A tryptophan sits in a loop on the binding face of this target, its broad aromatic ring available to a partner. The target is a fucosyltransferase C-terminal domain-containing protein from a Verrucomicrobiota bacterium, and the binder is a minibinder of 66 residues. Structures and binding outcomes here are all computed; none has been measured.

Target sequence: MRASNFDWDRVLDEKRGFCSYLHKYADRSVANRTRFFHELNRRKKVDSGGRAMNNMGFEIPGTAGRAKMEFLAKYRFHIAFENRLAPGWTTEKFTDPFEVYSIPIYWGDSRALQWFNPKAFVNVSDFRNFSDCCDYILHLENSREDYAGNRAAGRSGSPPPMVLALHKMASGKARSYPWGMTLKGM

Starting binder sequence: MLEEYKKFLARKKKRIAGYVADLEAEIASSDPGDKEAQARIEFKKQRIKNSYAILGFLKAVVKALE

Folding the sequences together gives this model.
């Protein structure tokens, strides 16, 4: 079995940045996202590669595709707020970080999140306010063990929760959440 | 909603095809003894696996909405 061949520590070591932000718009319709960016950035610099809140001196071309994924791969976290809240609406903003082992900091509808390992993302809606969420993110940032999840499983050969975010949630129970939620909401 | 998820599904399939081609090119140009290249190959393999898991999620959503 090749599950033990993946060099998880190397992936973590190659993430040189704290948190990425990649958005085009900062108008009133996404004011909560802008406010969260500032709250987190005040604690530790968030690299914004899009037009909104750009602080890198250049823009990543596009908000989808290869350039985005190469950008996200450099960071331990990614701010992944949906443009709006809608029942059942969870987009590639949430899932793109998982492809490159970054932790999405997610705000949006919660129904689809039960498909994914809860240890692999930060759900902003679980916190009383943005300040508490940001404090938790910094806790994870300052503790490699907590960022990677429960590393006691390293002796058993189990990969960290981020690696398993999608595998463990693919069976059985996920069937009832996505379609039940969407049909009921109509 | 269904049509939007169908679009997400189509884009994910295209992205996976691109990842597969990128992995194949890296394998073809890499020495088996080059540890840096082999680490990149393993990362790319796992990225494809992650992308297929996300595709499975999107397929389940589309099926539930139909």

The tryptophan is W89 of the target. Beside it, a target helix presents the acidic residues E92, D96 and E99. Further along lie a nonpolar patch around A112, W115 and F116, and a basic residue, R10.

The starting binder meets this surface with two helices. On helix 1, E4 and F8 lie against W89, while R11, K12 and R15 form salt bridges with the acidic row. On helix 2, F57 covers the nonpolar patch, I54 rests on T95 and E99, and N50 and S51 make hydrogen bonds. Each variant below changes the running best, which at first is this starting design.

Verdict on K49A? K49 is on helix 2 of the binder and has no lasting contact with the target. The mutation replaces a long, positively charged side chain with a small, nonpolar one.

Prediction: Neutral. A49 makes no lasting contact either, which probably explains the small effect. Elsewhere, binder residue A60 loses its contact with W115. The running best stays as it was.

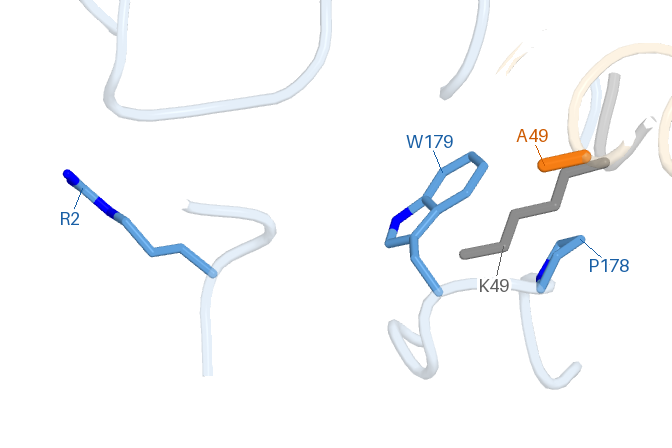
K49A, with the old side chain in gray, the new one in orange and target residues R2, P178 and W179 in blue. These views use one predicted model apiece and draw its polar contacts as dashes; some don't hold up in repeat predictions, and the text doesn't count them.

Suppose E4D were present. Would this binder become a poorer binder of the target? E4, near the start of helix 1, lies against W89. Aspartate keeps the negative charge on a shorter side chain.

Prediction: No, about as good as before. D4 still reaches W89, and binder residue V61 gains a contact with W179. The unchanged charge and the surviving contact are consistent with a neutral result. The running best is not replaced.

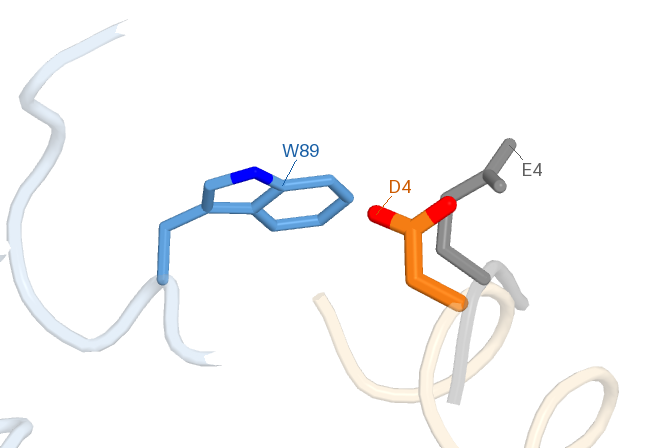
E4D beside target residue W89.

Does the binder bind the target better with K12R? K12 is on helix 1 and forms salt bridges with D96 and E99. Arginine is also positively charged, but larger.

Prediction: No, worse. R12 keeps both salt bridges, yet the binder shifts its position on the target. The listed contacts don't explain the loss; matching the charge is evidently not enough in this model. K12 stays in the running best.

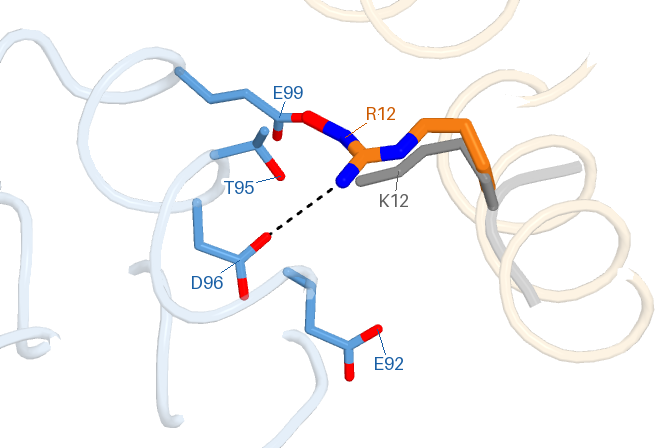
K12R facing target residues E92, T95, D96 and E99.

Is it true, as my colleague thinks, that the E36G variant of the binder binds the target more poorly than the running best? I would value your opinion. E36, on helix 2, has a salt bridge with R10 but also sits near E14, which carries the same negative charge. Glycine removes the side chain altogether.

Prediction: No, binding is comparable. G36 has only a marginal contact with R10, and A60 moves out of contact with W115. Perhaps losing the attraction to R10 is offset by losing the repulsion from E14. The running best keeps E36.

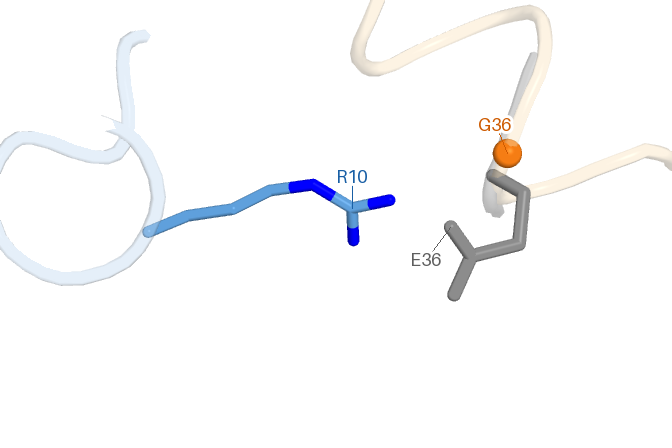
E36G near target residue R10.

I hope you don't mind my asking, but does E4L reduce how well the binder holds onto the target? This returns to E4 and its contact with W89, now exchanging a charged side chain for a nonpolar one.

Prediction: No, the hold is unaffected. L4 also lies against W89. E4 has no salt bridge to the target, so its charge may matter little to this contact. The running best carries on unchanged.

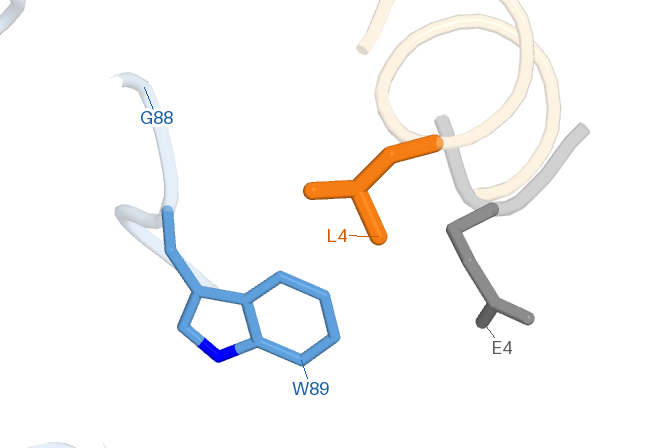
E4L beside target residues G88 and W89.

A60 is a small residue near the end of helix 2, touching W115. The mutation A60I puts a much larger nonpolar side chain there; does it do anything to binding at all?

Prediction: Not really, it's neutral. I60 touches W115 just as A60 did, and V61 gains a contact with W179. The extra bulk adds no listed partner for residue 60 itself, which may be why it brings no clear benefit. A60 remains in the running best.

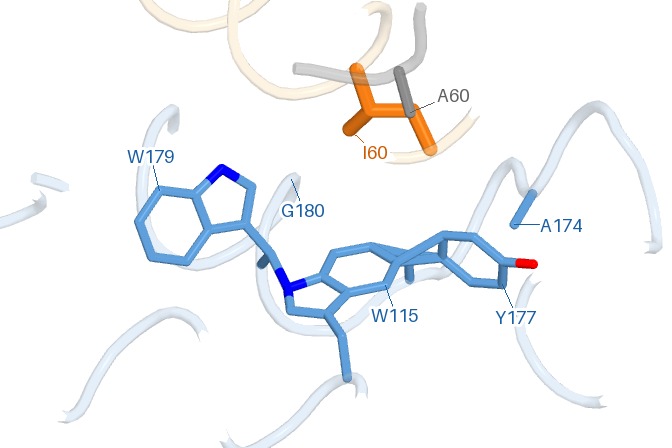
A60I among target residues W115, A174, Y177, W179 and G180.

Verdict on A39K? A39, on helix 2, rests against R10. Lysine brings length and a positive charge to a position facing a positively charged target residue.

Prediction: Detrimental. K39 finds no lasting contact and the binder shifts. E36 loses its salt bridge with R10, and R47 no longer lies against E99. Repulsion between the new lysine and R10 is a likely contributor. The mutation is not carried forward.

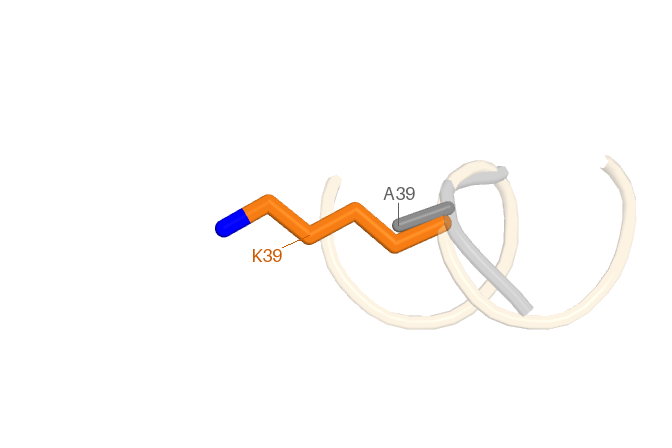
A39K, with the old binder laid onto the new pose; no target residue is close enough to be drawn.

Suppose F8L were present. Would this binder become a poorer binder of the target? F8 is on helix 1, where its aromatic ring touches W89 and T91. Leucine is nonpolar too, but smaller and not aromatic.

Prediction: No, about as good as before. L8 gives up W89 and touches T91 and E92 instead, while A60 loses W115. A nonpolar side chain of moderate size appears to be sufficient here, though not an improvement. F8 stays in the running best.

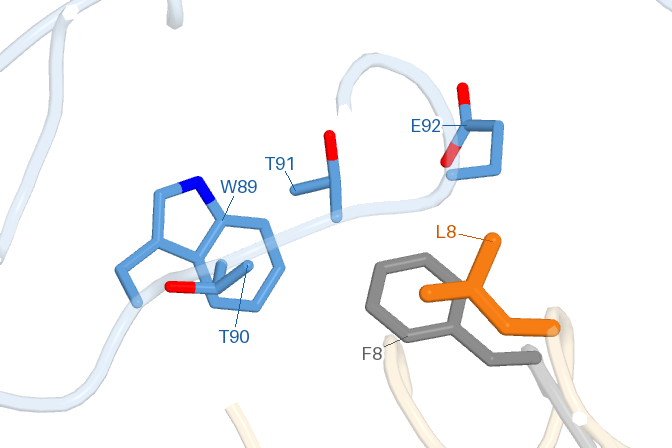
F8L near target residues W89, T90, T91 and E92.

Does the binder bind the target better with Y19A? Y19, on helix 1, both hydrogen-bonds to E99 and lies against it. Alanine can do neither of these things through its short side chain.

Prediction: Yes, better. A19 has no lasting contact, and the binder settles into a shifted position. Y5 now rests on G88 and R47 on V100, while R15 loses its salt bridge with E99 and N50 its hydrogen bond to the backbone of F98. A likely reason is that the bulky tyrosine was holding the binder in a less favorable position. Y19A is carried forward, giving a new running best.

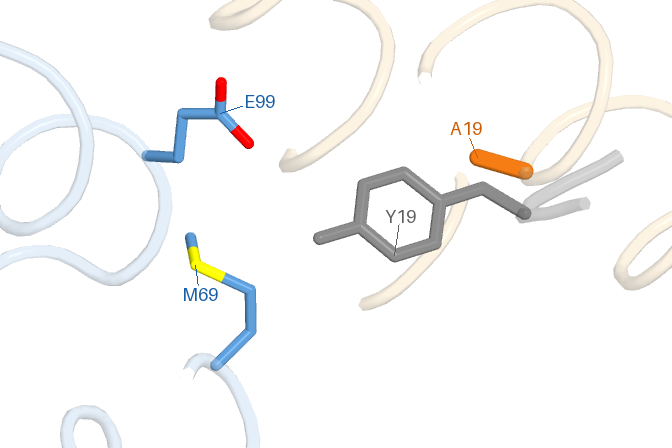
Y19A near target residues M69 and E99.

Is it true, as my colleague thinks, that the D22E variant of the binder binds the target more poorly than the running best? I would value your opinion. D22 is on helix 1 and, in the current design, forms a salt bridge with R66. Glutamate has the same charge on a longer side chain.

Prediction: No, binding is comparable. E22 has only a slight contact with R66, and Q46 loses its hydrogen bond to Y101. The salt bridge with R66 therefore seems to contribute little overall. The running best keeps D22.

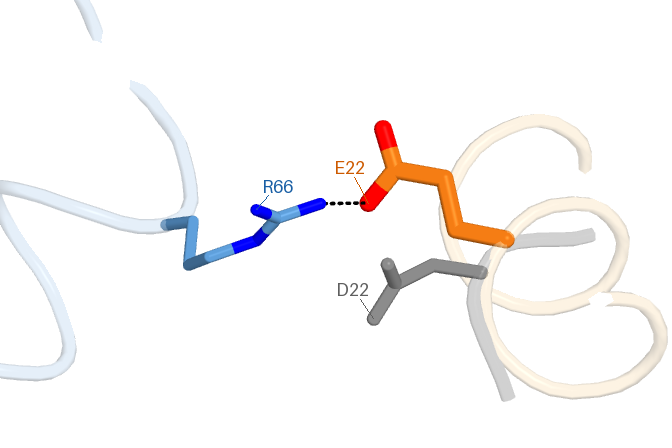
D22E near target residue R66.

I hope you don't mind my asking, but does E4V reduce how well the binder holds onto the target? E4 still lies against W89 in the current design. Valine is nonpolar, and smaller than either glutamate or leucine.

Prediction: Yes, the hold is reduced. V4 nevertheless touches W89, just as E4 does, and no other contact change is listed. The contacts leave this result unexplained. E4 is retained.

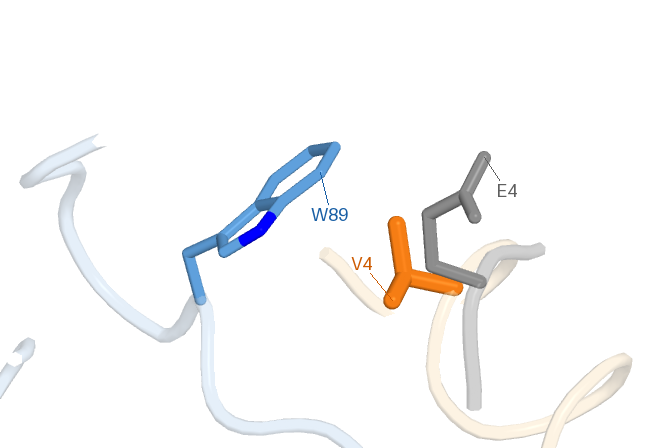
E4V beside target residue W89.

F43, on helix 2, touches F6, V11 and Y101 in the current design. The mutation F43L swaps its aromatic ring for a smaller nonpolar side chain; does it do anything to binding at all?

Prediction: Yes, it strengthens it. L43 keeps only the contact with F6, and N50 loses one with L166. The gain therefore does not come from more contacts. The smaller side chain may simply fit this spot with less crowding, but that is tentative. F43L joins Y19A in the new running best.

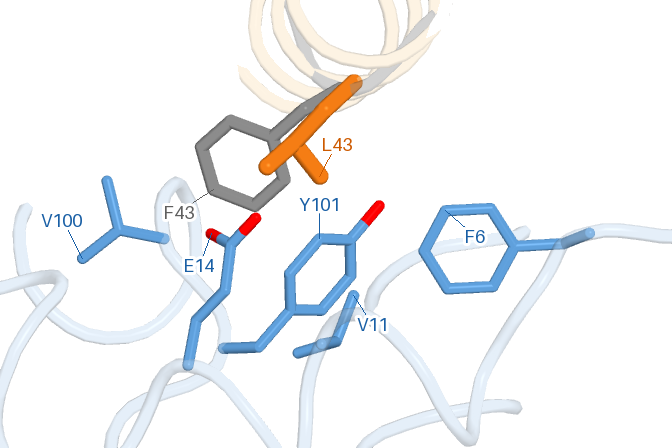
F43L among target residues F6, V11, E14, V100 and Y101.

Verdict on A19Y? This puts tyrosine back at position 19, now alongside L43. A19 has no lasting contact with the target, so the larger, polar side chain has a chance to add some.

Prediction: Detrimental, and by a large margin. Y19 does regain a hydrogen bond to E99, and R15 gains a salt bridge with E99 and a hydrogen bond to the backbone of A64. But the binder shifts, M1 loses R111 and F8 loses T90. As with the reverse mutation, the likely inference is that tyrosine's bulk costs more than its contacts repay. A19 stays.

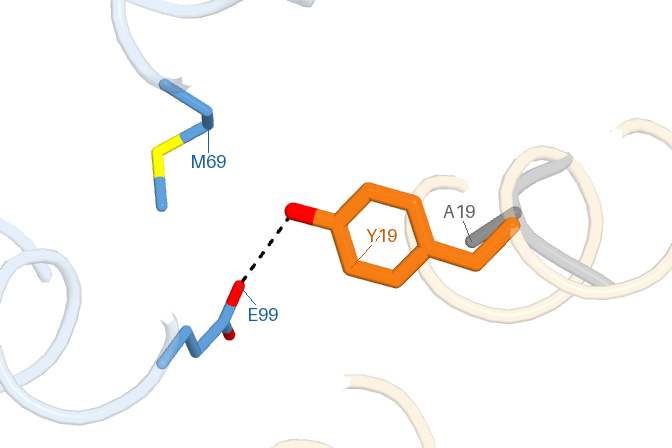
A19Y near target residues M69 and E99, with the old binder laid onto the new pose.

Suppose Q46E were present. Would this binder become a poorer binder of the target? Q46, on helix 2, lies against F6 and Y101. Glutamate is nearly the same size but negatively charged.

Prediction: No, about as good as before. E46 keeps F6 and loses Y101. The similar size may preserve enough of the fit, and the added charge has no listed partner. The running best keeps Q46.

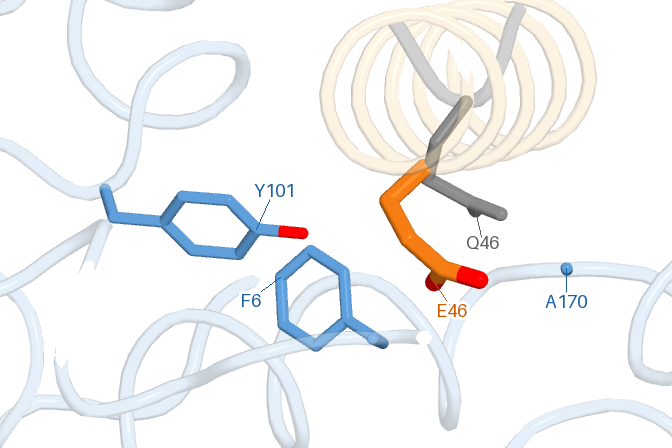
Q46E near target residues F6, Y101 and A170.

Does the binder bind the target better with K49A? The mutation was neutral in the starting design; here it is made alongside A19 and L43. K49 again has no lasting contact.

Prediction: No, about the same. A49 only grazes Y177, M181 and L183. Such slight contacts, replacing none, fit a neutral result in both settings. K49 is kept.

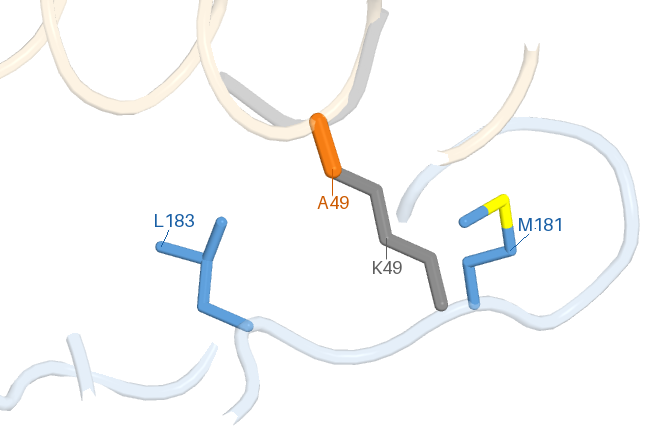
K49A near target residues M181 and L183.

The overall best is therefore the starting design with Y19A and F43L, and its predicted binding is far stronger than that of the start.

Final binder sequence: MLEEYKKFLARKKKRIAGAVADLEAEIASSDPGDKEAQARIELKKQRIKNSYAILGFLKAVVKALE

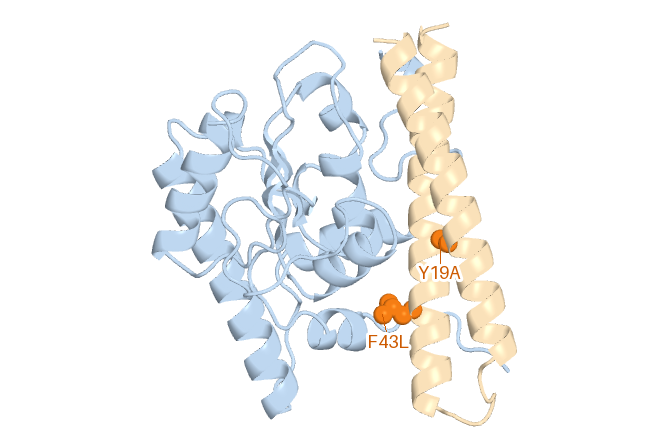
The whole final complex, with the target in pale blue, the binder in pale orange and the side chains that differ from the start as orange spheres.

What does this target want from a binder? The predictions favor a positively charged stripe on helix 1 facing the acidic row: R11 pairs with E92, K12 with D96 and E99, and R15 with D96. At position 12 they favor lysine over arginine, even though both make the same salt bridges. At position 19 they favor small alanine over tyrosine, a preference seen in both directions. A hydrogen bond to E99 is not worth having there if it comes with that bulk.

On helix 2, the final model places F57 against A112, W115 and F116, and I54 against T95 and E99, so nonpolar side chains suit those positions. N50 and S51 supply polar groups that hydrogen-bond around E99 and Y101. These four were never varied, so their importance is inferred from contacts alone. Position 43 favors leucine over phenylalanine. Position 39, next to R10, favors small alanine, and a positive charge there is best avoided.

Other positions look more forgiving. Near W89, position 4 accepts glutamate, aspartate or leucine, but valine is predicted to be worse for reasons the contacts don't show. Position 8 tolerates leucine in place of phenylalanine. The single changes tried at 22, 36, 46, 49 and 60 made little difference. The broader lesson is to judge a side chain by how the whole binder settles, because in these predictions more contacts did not always mean stronger binding.